Client: The target is a DNA-binding IscR family transcriptional regulator from Actinomycetes.

Target sequence: MSATSRLTNAVHALCWLELAARRGRPRLTSAEIAASLASHPVQVRRDLAPLRRAGLVEVAGKGPGGGWSLTRPADAITLQEVSAALGESGPFALHPHLPNQECPVGAGIAPVLDEVYAAVQSAIDRELGRRTVADVLEQTVAPAASS

Starting minibinder: NELTEEEEKIADKFIELLEEAEENYKKYGPPFKPIFRKMEAAVKNFNGSVKELEKVAEEYLKFAKKYLQ

A model of the two together, with the target as the first chain:
């Protein structure tokens, strides 16, 4: 699922921007972000472009690669907002073509499944809305419980 | 590892065109799918050289000019 991978890359990049900012690095280049993702700077630009359009990140500075930063505190950015910025839809799609309209199933199934899939999307949005980038970062870097 | 300033401009332009291609694929459907997928692959397979990005960007511009006129 390529859409899920884009969300993971985006959230990873945002977490790294926040952590780096907490450590005194207010901006990271595409190359620095790519190193964390085990990726490359062109892919990072692609991953961040929709977030920039949505106003979640900005790029500034001079010279190669620029410098990316968050525009809002990481605890104010929900995962749902990141998913929406990427333009991601739910995991299921209706038929890409009109099915056989002489069949009662073919004629009637789209609105029924559309309603089902809308409910699934609402549940996805609700769950993603319960967590922020800061929540993910803190769970990611928290020490494991000792035994 | 770092791109030169000129290479950065090429990469930035390519990403702009890739986003345009994605919007056109959403708007016009299947005619844009092959070029959009080729542009995606060019990013995925990026090997440090912007030459493939430039080549595929030119292909997109030629396709889009022909289709939209």
């Amino acid at each position: 699922m390529s859409a899920t991978s884009r969300l993971t890359n985006a959230v990873h990049a945002l977490c790294w921007l926040e952590l780096a900012a907490r450590r005194g690095r207010p901006r990271l280049t595409s190359a620095e972000i790519a190193a964390s993702l085990a990726s490359h700077p062109v892919q990072v630009r692609r991953d961040l472009a929709p977030l920039r359009r949505a106003g979640l990140v900005e790029v500034a500075g001079k010279g190669p690669g620029g410098g990316w930063s968050l525009t809002r505190p990481a605890d104010a950015i929900t995962l749902q907002e990141v998913s929406a910025a990427l333009g991601e839809s739910g995991p299921f799609a209706l038929h890409p073509h009109l099915p056989n309209q002489e069949c009662p199933v073919g004629a009637g199934i789209a609105p029924v499944l559309d309603e089902v899939y809308a409910a699934v999307q609402s549940a996805i949005d609700r769950e993603l809305g319960r967590r922020t980038v800061a929540d993910v970062l803190e769970q990611t870097v928290a020490p494991a419980a000792s035994s | 590892n770092e791109l030169t300033e000129e290479e950065e401009k090429i990469a930035d332009k390519f990403i702009e065109l890739l986003e345009e291609a994605e919007e056109n694929y959403k708007k016009y459907g299947p005619p844009f799918k092959p070029i959009f997928r080729k542009m995606e692959a060019a990013v995925k397979n990026f090997n440090g050289s912007v030459k493939e990005l430039e080549k595929v960007a030119e292909e997109y511009l030629k396709f889009a000019k022909k289709y939209l006129q």

Consultant: All structures and binding outcomes here are computational estimates, with no measurements behind them.

Client: What does Glu5Gly do in the binder's first helix?

Consultant: It ranks higher and becomes the parent sequence. Glu5 only grazes target Pro64, and Gly5 only grazes target Lys62. However, binder Leu3 and Ala11 now rest against target Pro41 and Val42, respectively. Glycine's flexibility may let this end of the binder settle closer.

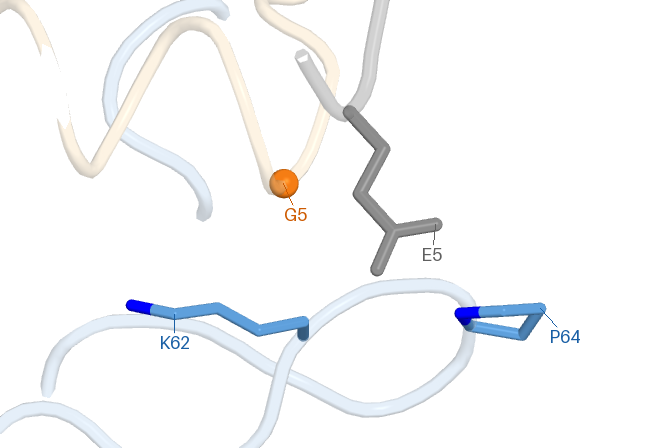
Glu5Gly, with the old residue in gray, the new one in orange, and target Lys62 and Pro64 in blue. In every panel, a dashed line is a polar contact in that particular model; the discussion ignores those that don't recur across predictions.

Client: And Leu3Ser, in the loop before that helix?

Consultant: It ranks far lower. Leu3 covers target Pro41 and Val42, whereas serine makes no lasting contact, and binder Ala11 loses Val42 too. A small polar side chain seems a poor match for this hydrophobic patch.

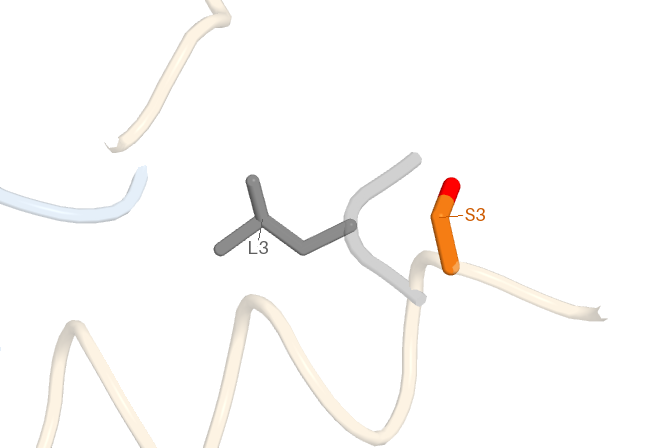
Leu3Ser, with the old binder superimposed on the new pose.

Client: What about Tyr67Phe in the third helix?

Consultant: It is predicted to impair binding. Neither ring holds a contact with the target. Binder Ala11 loses target Val42, but the contacts don't explain why removing this hydroxyl matters.

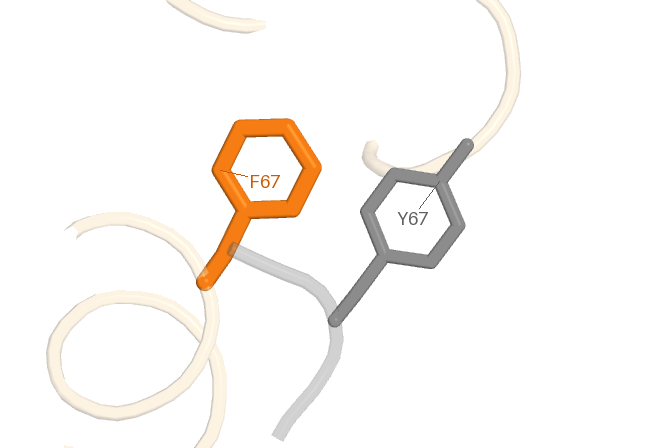
Close-up of Tyr67Phe in the binder.

Client: How does Asp12Pro fare in the first helix?

Consultant: Far lower than the parent sequence. Asp12 forms a salt bridge with target Arg45, while the variant cannot be placed reliably on the target. Proline removes the charge and probably disrupts the helix, and either could be responsible.

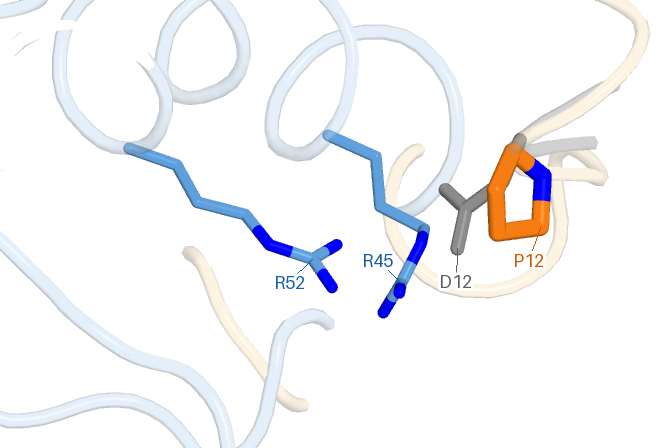
Asp12Pro superimposed on the earlier design's pose, with target Arg45 and Arg52.

Client: And Ile15Trp, one turn further along?

Consultant: Predicted binding is greatly impaired. Ile15 lies against target Arg45 and Arg46, whose long side chains offer nonpolar surface as well as charge. With tryptophan, no dependable bound arrangement emerges, perhaps because the ring is too bulky.

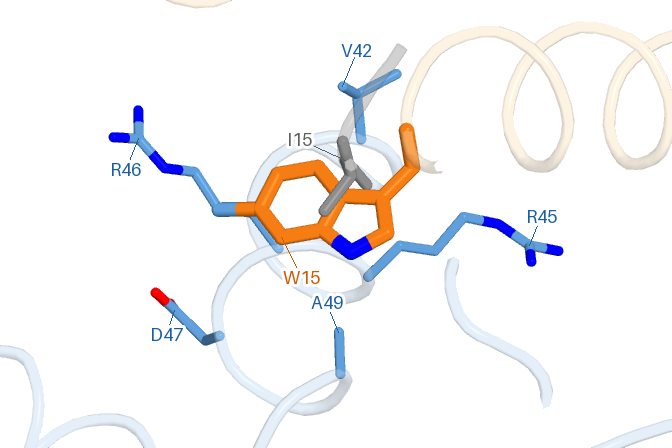
Ile15Trp with target Val42, Arg45, Arg46, Asp47 and Ala49.

Client: What happens with Glu2Thr in the opening loop?

Consultant: The variant ranks lower. Glu2 sits against target Thr29 and hydrogen-bonds to it. Threonine keeps no stable contact, possibly for lack of reach, and binder Ala11 slips off target Val42.

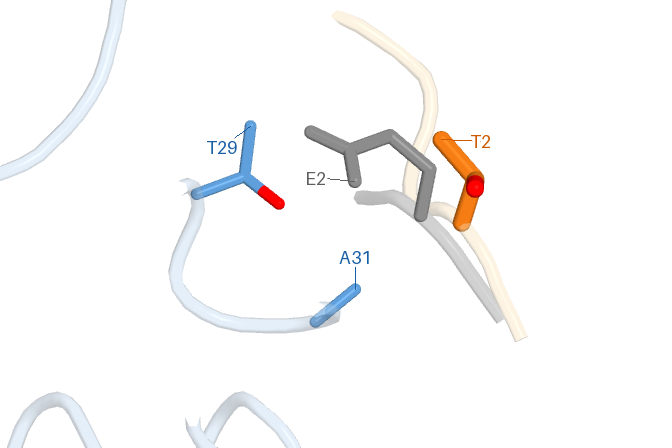
Glu2Thr with target Thr29 and Ala31.

Client: And Lys44Gln in the second helix?

Consultant: This edit is predicted to impair binding. Lysine just brushes target His40, and glutamine brushes His40 and Gln43. Such faint contacts explain little, though binder Ala11 again loses target Val42.

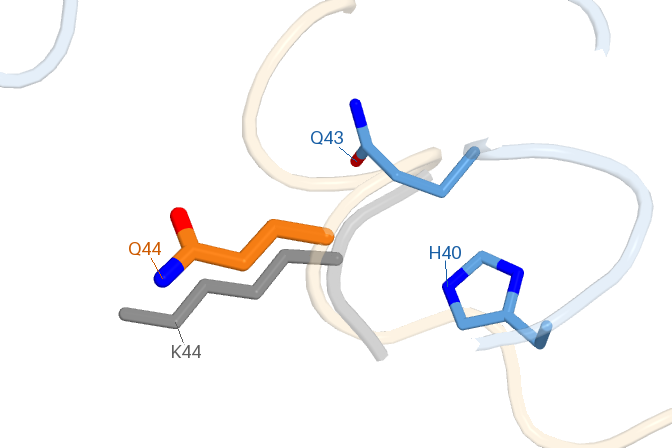
Lys44Gln with target His40 and Gln43.

Client: What does the charge reversal Lys9Glu do in the first helix?

Consultant: It is predicted to improve binding and joins Glu5Gly in the parent sequence. Lys9 has no regular partner on the target, but Glu9 forms a salt bridge with target Lys62. Binder Glu8 also gains a hydrogen bond to the backbone of target Gly63. An acid probably turns repulsion from this target loop into attraction.

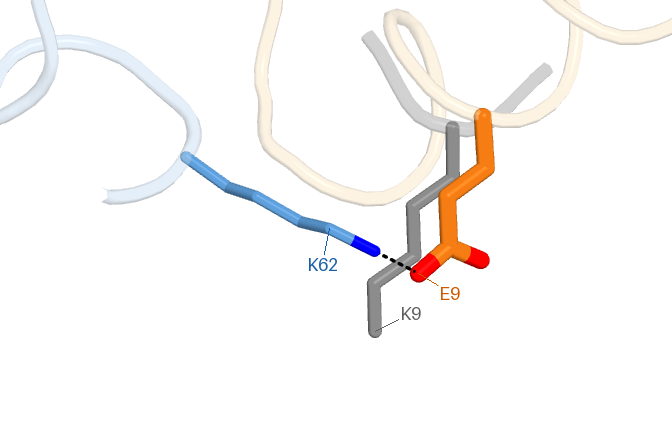
Lys9Glu with target Lys62.

Client: How about Phe46Tyr, in the loop after the second helix?

Consultant: It ranks higher and is carried forward. Both rings lie against target His40 and Val42. The added hydroxyl may suit the polar surroundings of the histidine, but no new contact accounts for the gain.

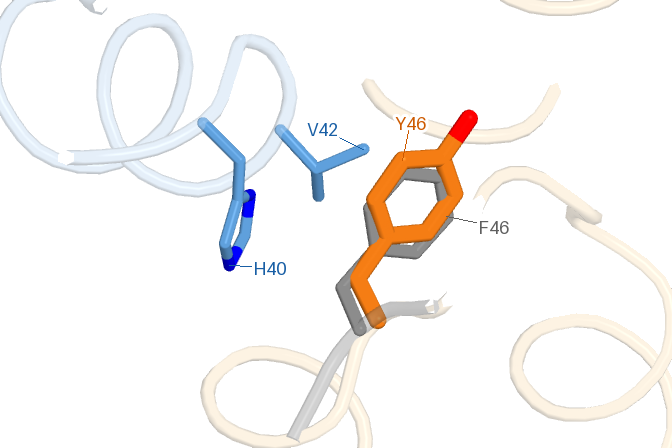
Phe46Tyr with target His40 and Val42.

Client: And Asn1Gln at the binder's tip?

Consultant: It ranks about level, so Asn1 stays. Either amide only skims target Ala31 and Pro41. Binder Glu8 picks up packing against target Lys62, without evident benefit.

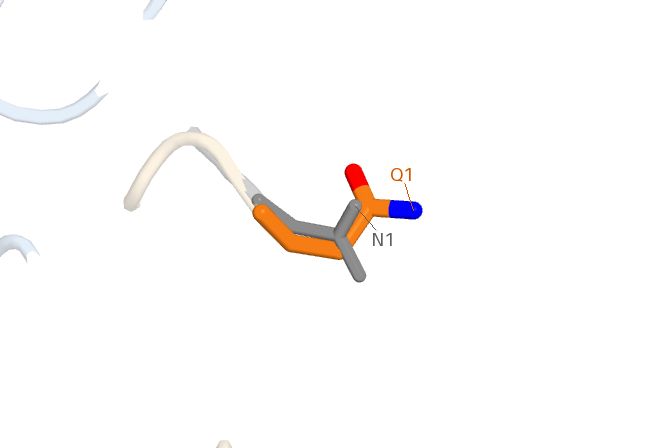
Close-up of Asn1Gln in the binder.

Client: What about Glu19Met in the first helix?

Consultant: Predicted binding is essentially unchanged, and the edit is not kept. Glu19's salt bridge with target Arg53 gives way to methionine packing against target Ala49, Pro50 and Arg53. Binder Glu22 and Glu23 gain salt bridges with target Arg6 and Arg53, respectively, and binder Glu2 hydrogen-bonds to the backbone of target Ala31. Meanwhile, binder Ala11 loses target Val42. The gains and losses plausibly cancel.

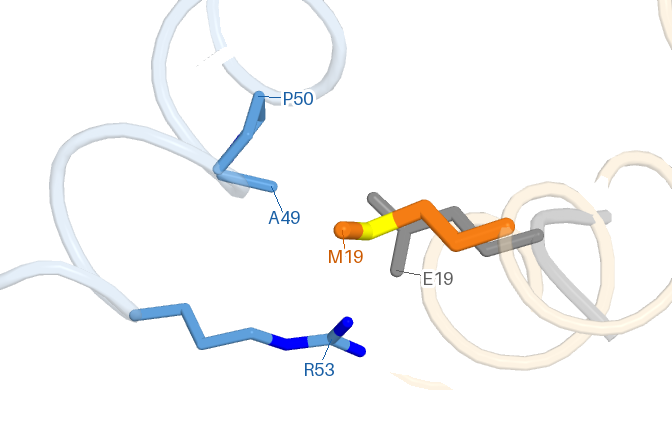
Glu19Met with target Ala49, Pro50 and Arg53.

Client: Back in the opening loop, what does Glu2Ile do?

Consultant: It ranks far lower. In this parent sequence, Glu2 hydrogen-bonds to target Thr29 and nestles against Thr29, Ala31 and Pro64. Isoleucine retains only Pro64. Like threonine, it is shorter and branches near the backbone, suggesting that this site favors a long side chain with a polar tip.

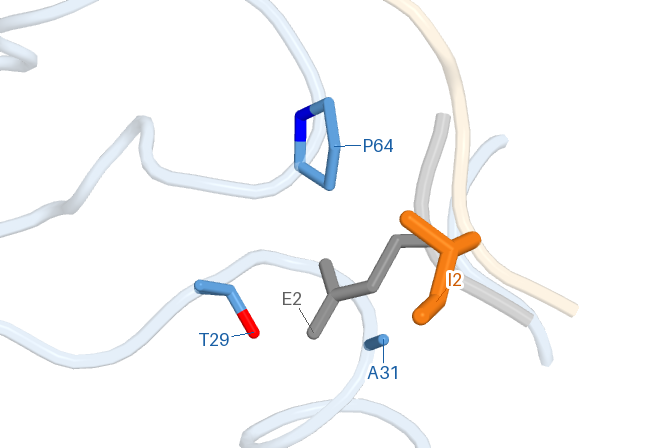
Glu2Ile with target Thr29, Ala31 and Pro64.

Client: And Asn24Tyr, late in the first helix?

Consultant: The ranking hardly moves, and Asn24 remains. Neither residue engages the target consistently, so the ring apparently has nothing to add.

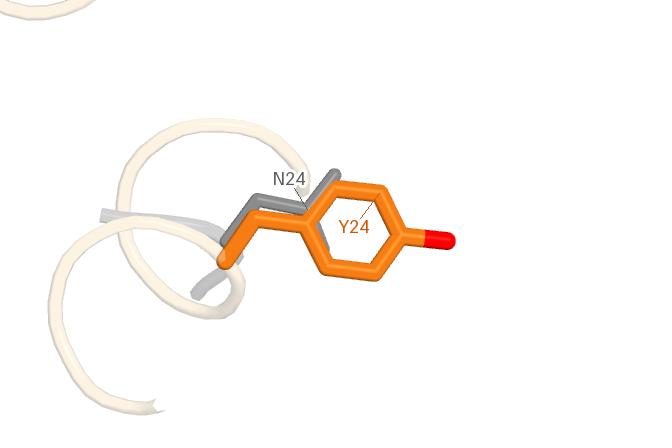
Close-up of Asn24Tyr in the binder.

Client: What about Lys51Ala in the third helix?

Consultant: It is roughly neutral and is not adopted. Lysine has no persistent target contact to lose, and alanine creates none.

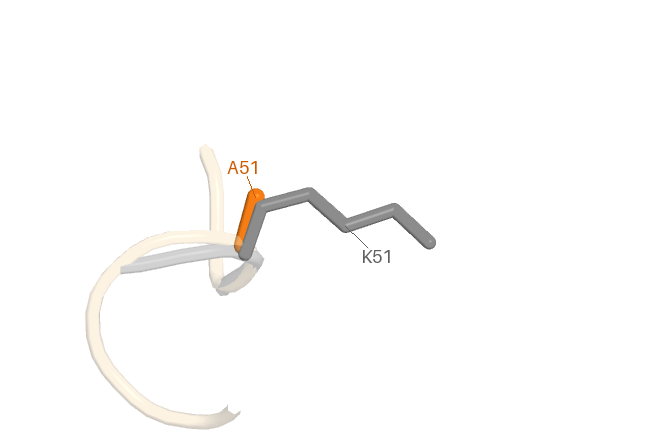
Close-up of Lys51Ala in the binder.

Client: How does Ile15Val fare in the first helix?

Consultant: It is predicted to impair binding. Isoleucine spans target Arg45 and Arg46, while valine, one carbon smaller, reaches only Arg46. A new salt bridge between binder Asp12 and target Arg52 does not make up the difference. Together with the tryptophan variant, this suggests a site sensitive to size in both directions.

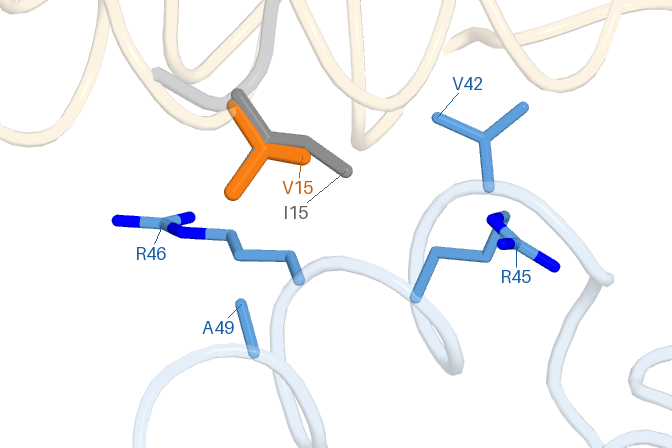
Ile15Val with target Val42, Arg45, Arg46 and Ala49.

Client: And Ala57Gly in the third helix?

Consultant: It ranks about the same, so Ala57 stays. Neither residue has a steady role at the interface. Glycine can destabilize a helix, but no cost shows here.

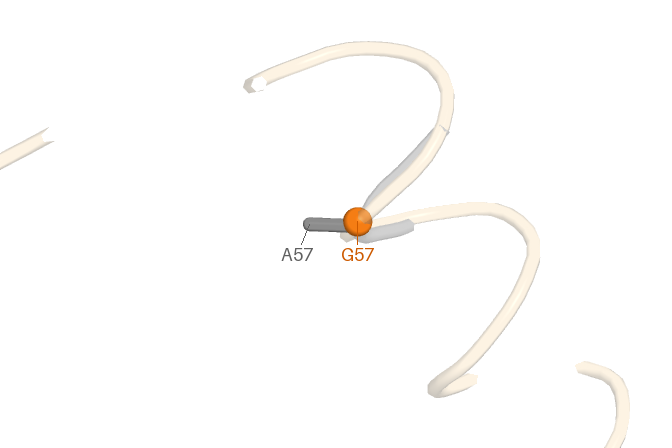
Close-up of Ala57Gly in the binder.

Client: What does Arg37Leu do in the second helix?

Consultant: It leaves predicted binding much as it is, and the parent sequence stands. Neither arginine nor leucine maintains contact with the target, which probably explains the indifference.

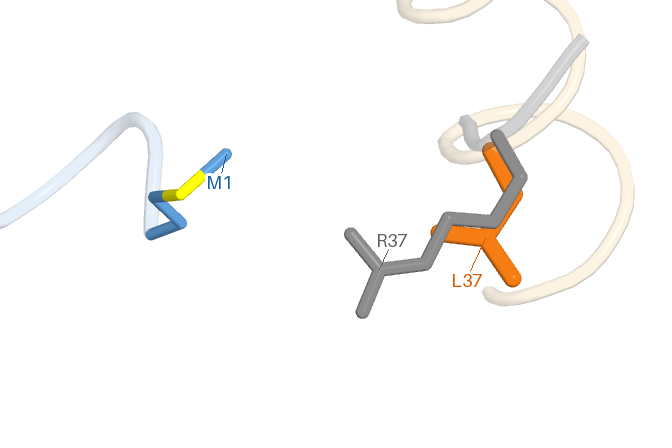
Arg37Leu with target Met1.

Client: Which design is best overall?

Consultant: The one combining Glu5Gly, Lys9Glu and Phe46Tyr. It ranks far higher than the start, and its interface is predicted with confidence.

Final sequence: NELTGEEEEIADKFIELLEEAEENYKKYGPPFKPIFRKMEAAVKNYNGSVKELEKVAEEYLKFAKKYLQ

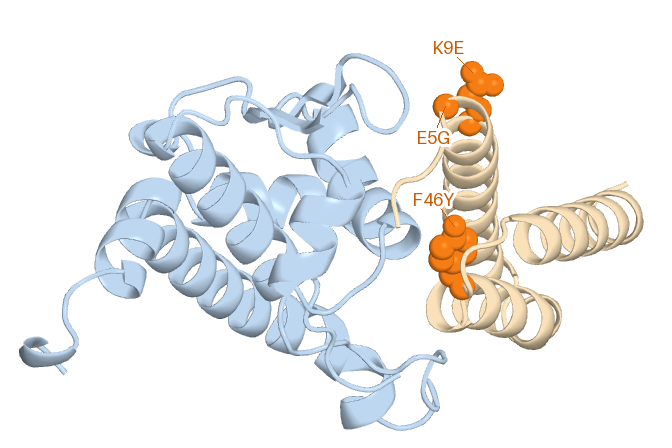
The final complex, with the target in pale blue, the binder in pale orange, and the changes Glu5Gly, Lys9Glu and Phe46Tyr as orange spheres.

Client: So what does this target want from a binder?

Consultant: The predictions favor hydrophobic packing flanked by acidic side chains. Target Val42 is the hub, surrounded by binder Leu3, Ala11, Val43, Tyr46 and Leu53, with Val43 also making a backbone hydrogen bond to target His40. Binder Ile15 lies across target Arg45 and Arg46, and binder Leu18 joins it on Arg46. Among the residues compared, the preferences are hydrophobic leucine at 3, medium-sized isoleucine at 15, tyrosine at 46 and glycine at 5.

The target's positive charges are met by binder acids: Glu8 and Asp12 pair with Arg45, Glu40 with Arg46, Glu9 with Lys62, and Glu19 with Arg53, although methionine serves about as well at 19. Binder position 2 favors glutamate, which reaches target Thr29.

The predictions argue against serine at binder position 3, shorter branched residues at 2, lysine at 9, proline at 12, and a larger or smaller side chain at 15. They also favor keeping binder Lys44 and Tyr67 despite little or no target contact, while the edits at 1, 24, 37, 51 and 57 make no appreciable difference.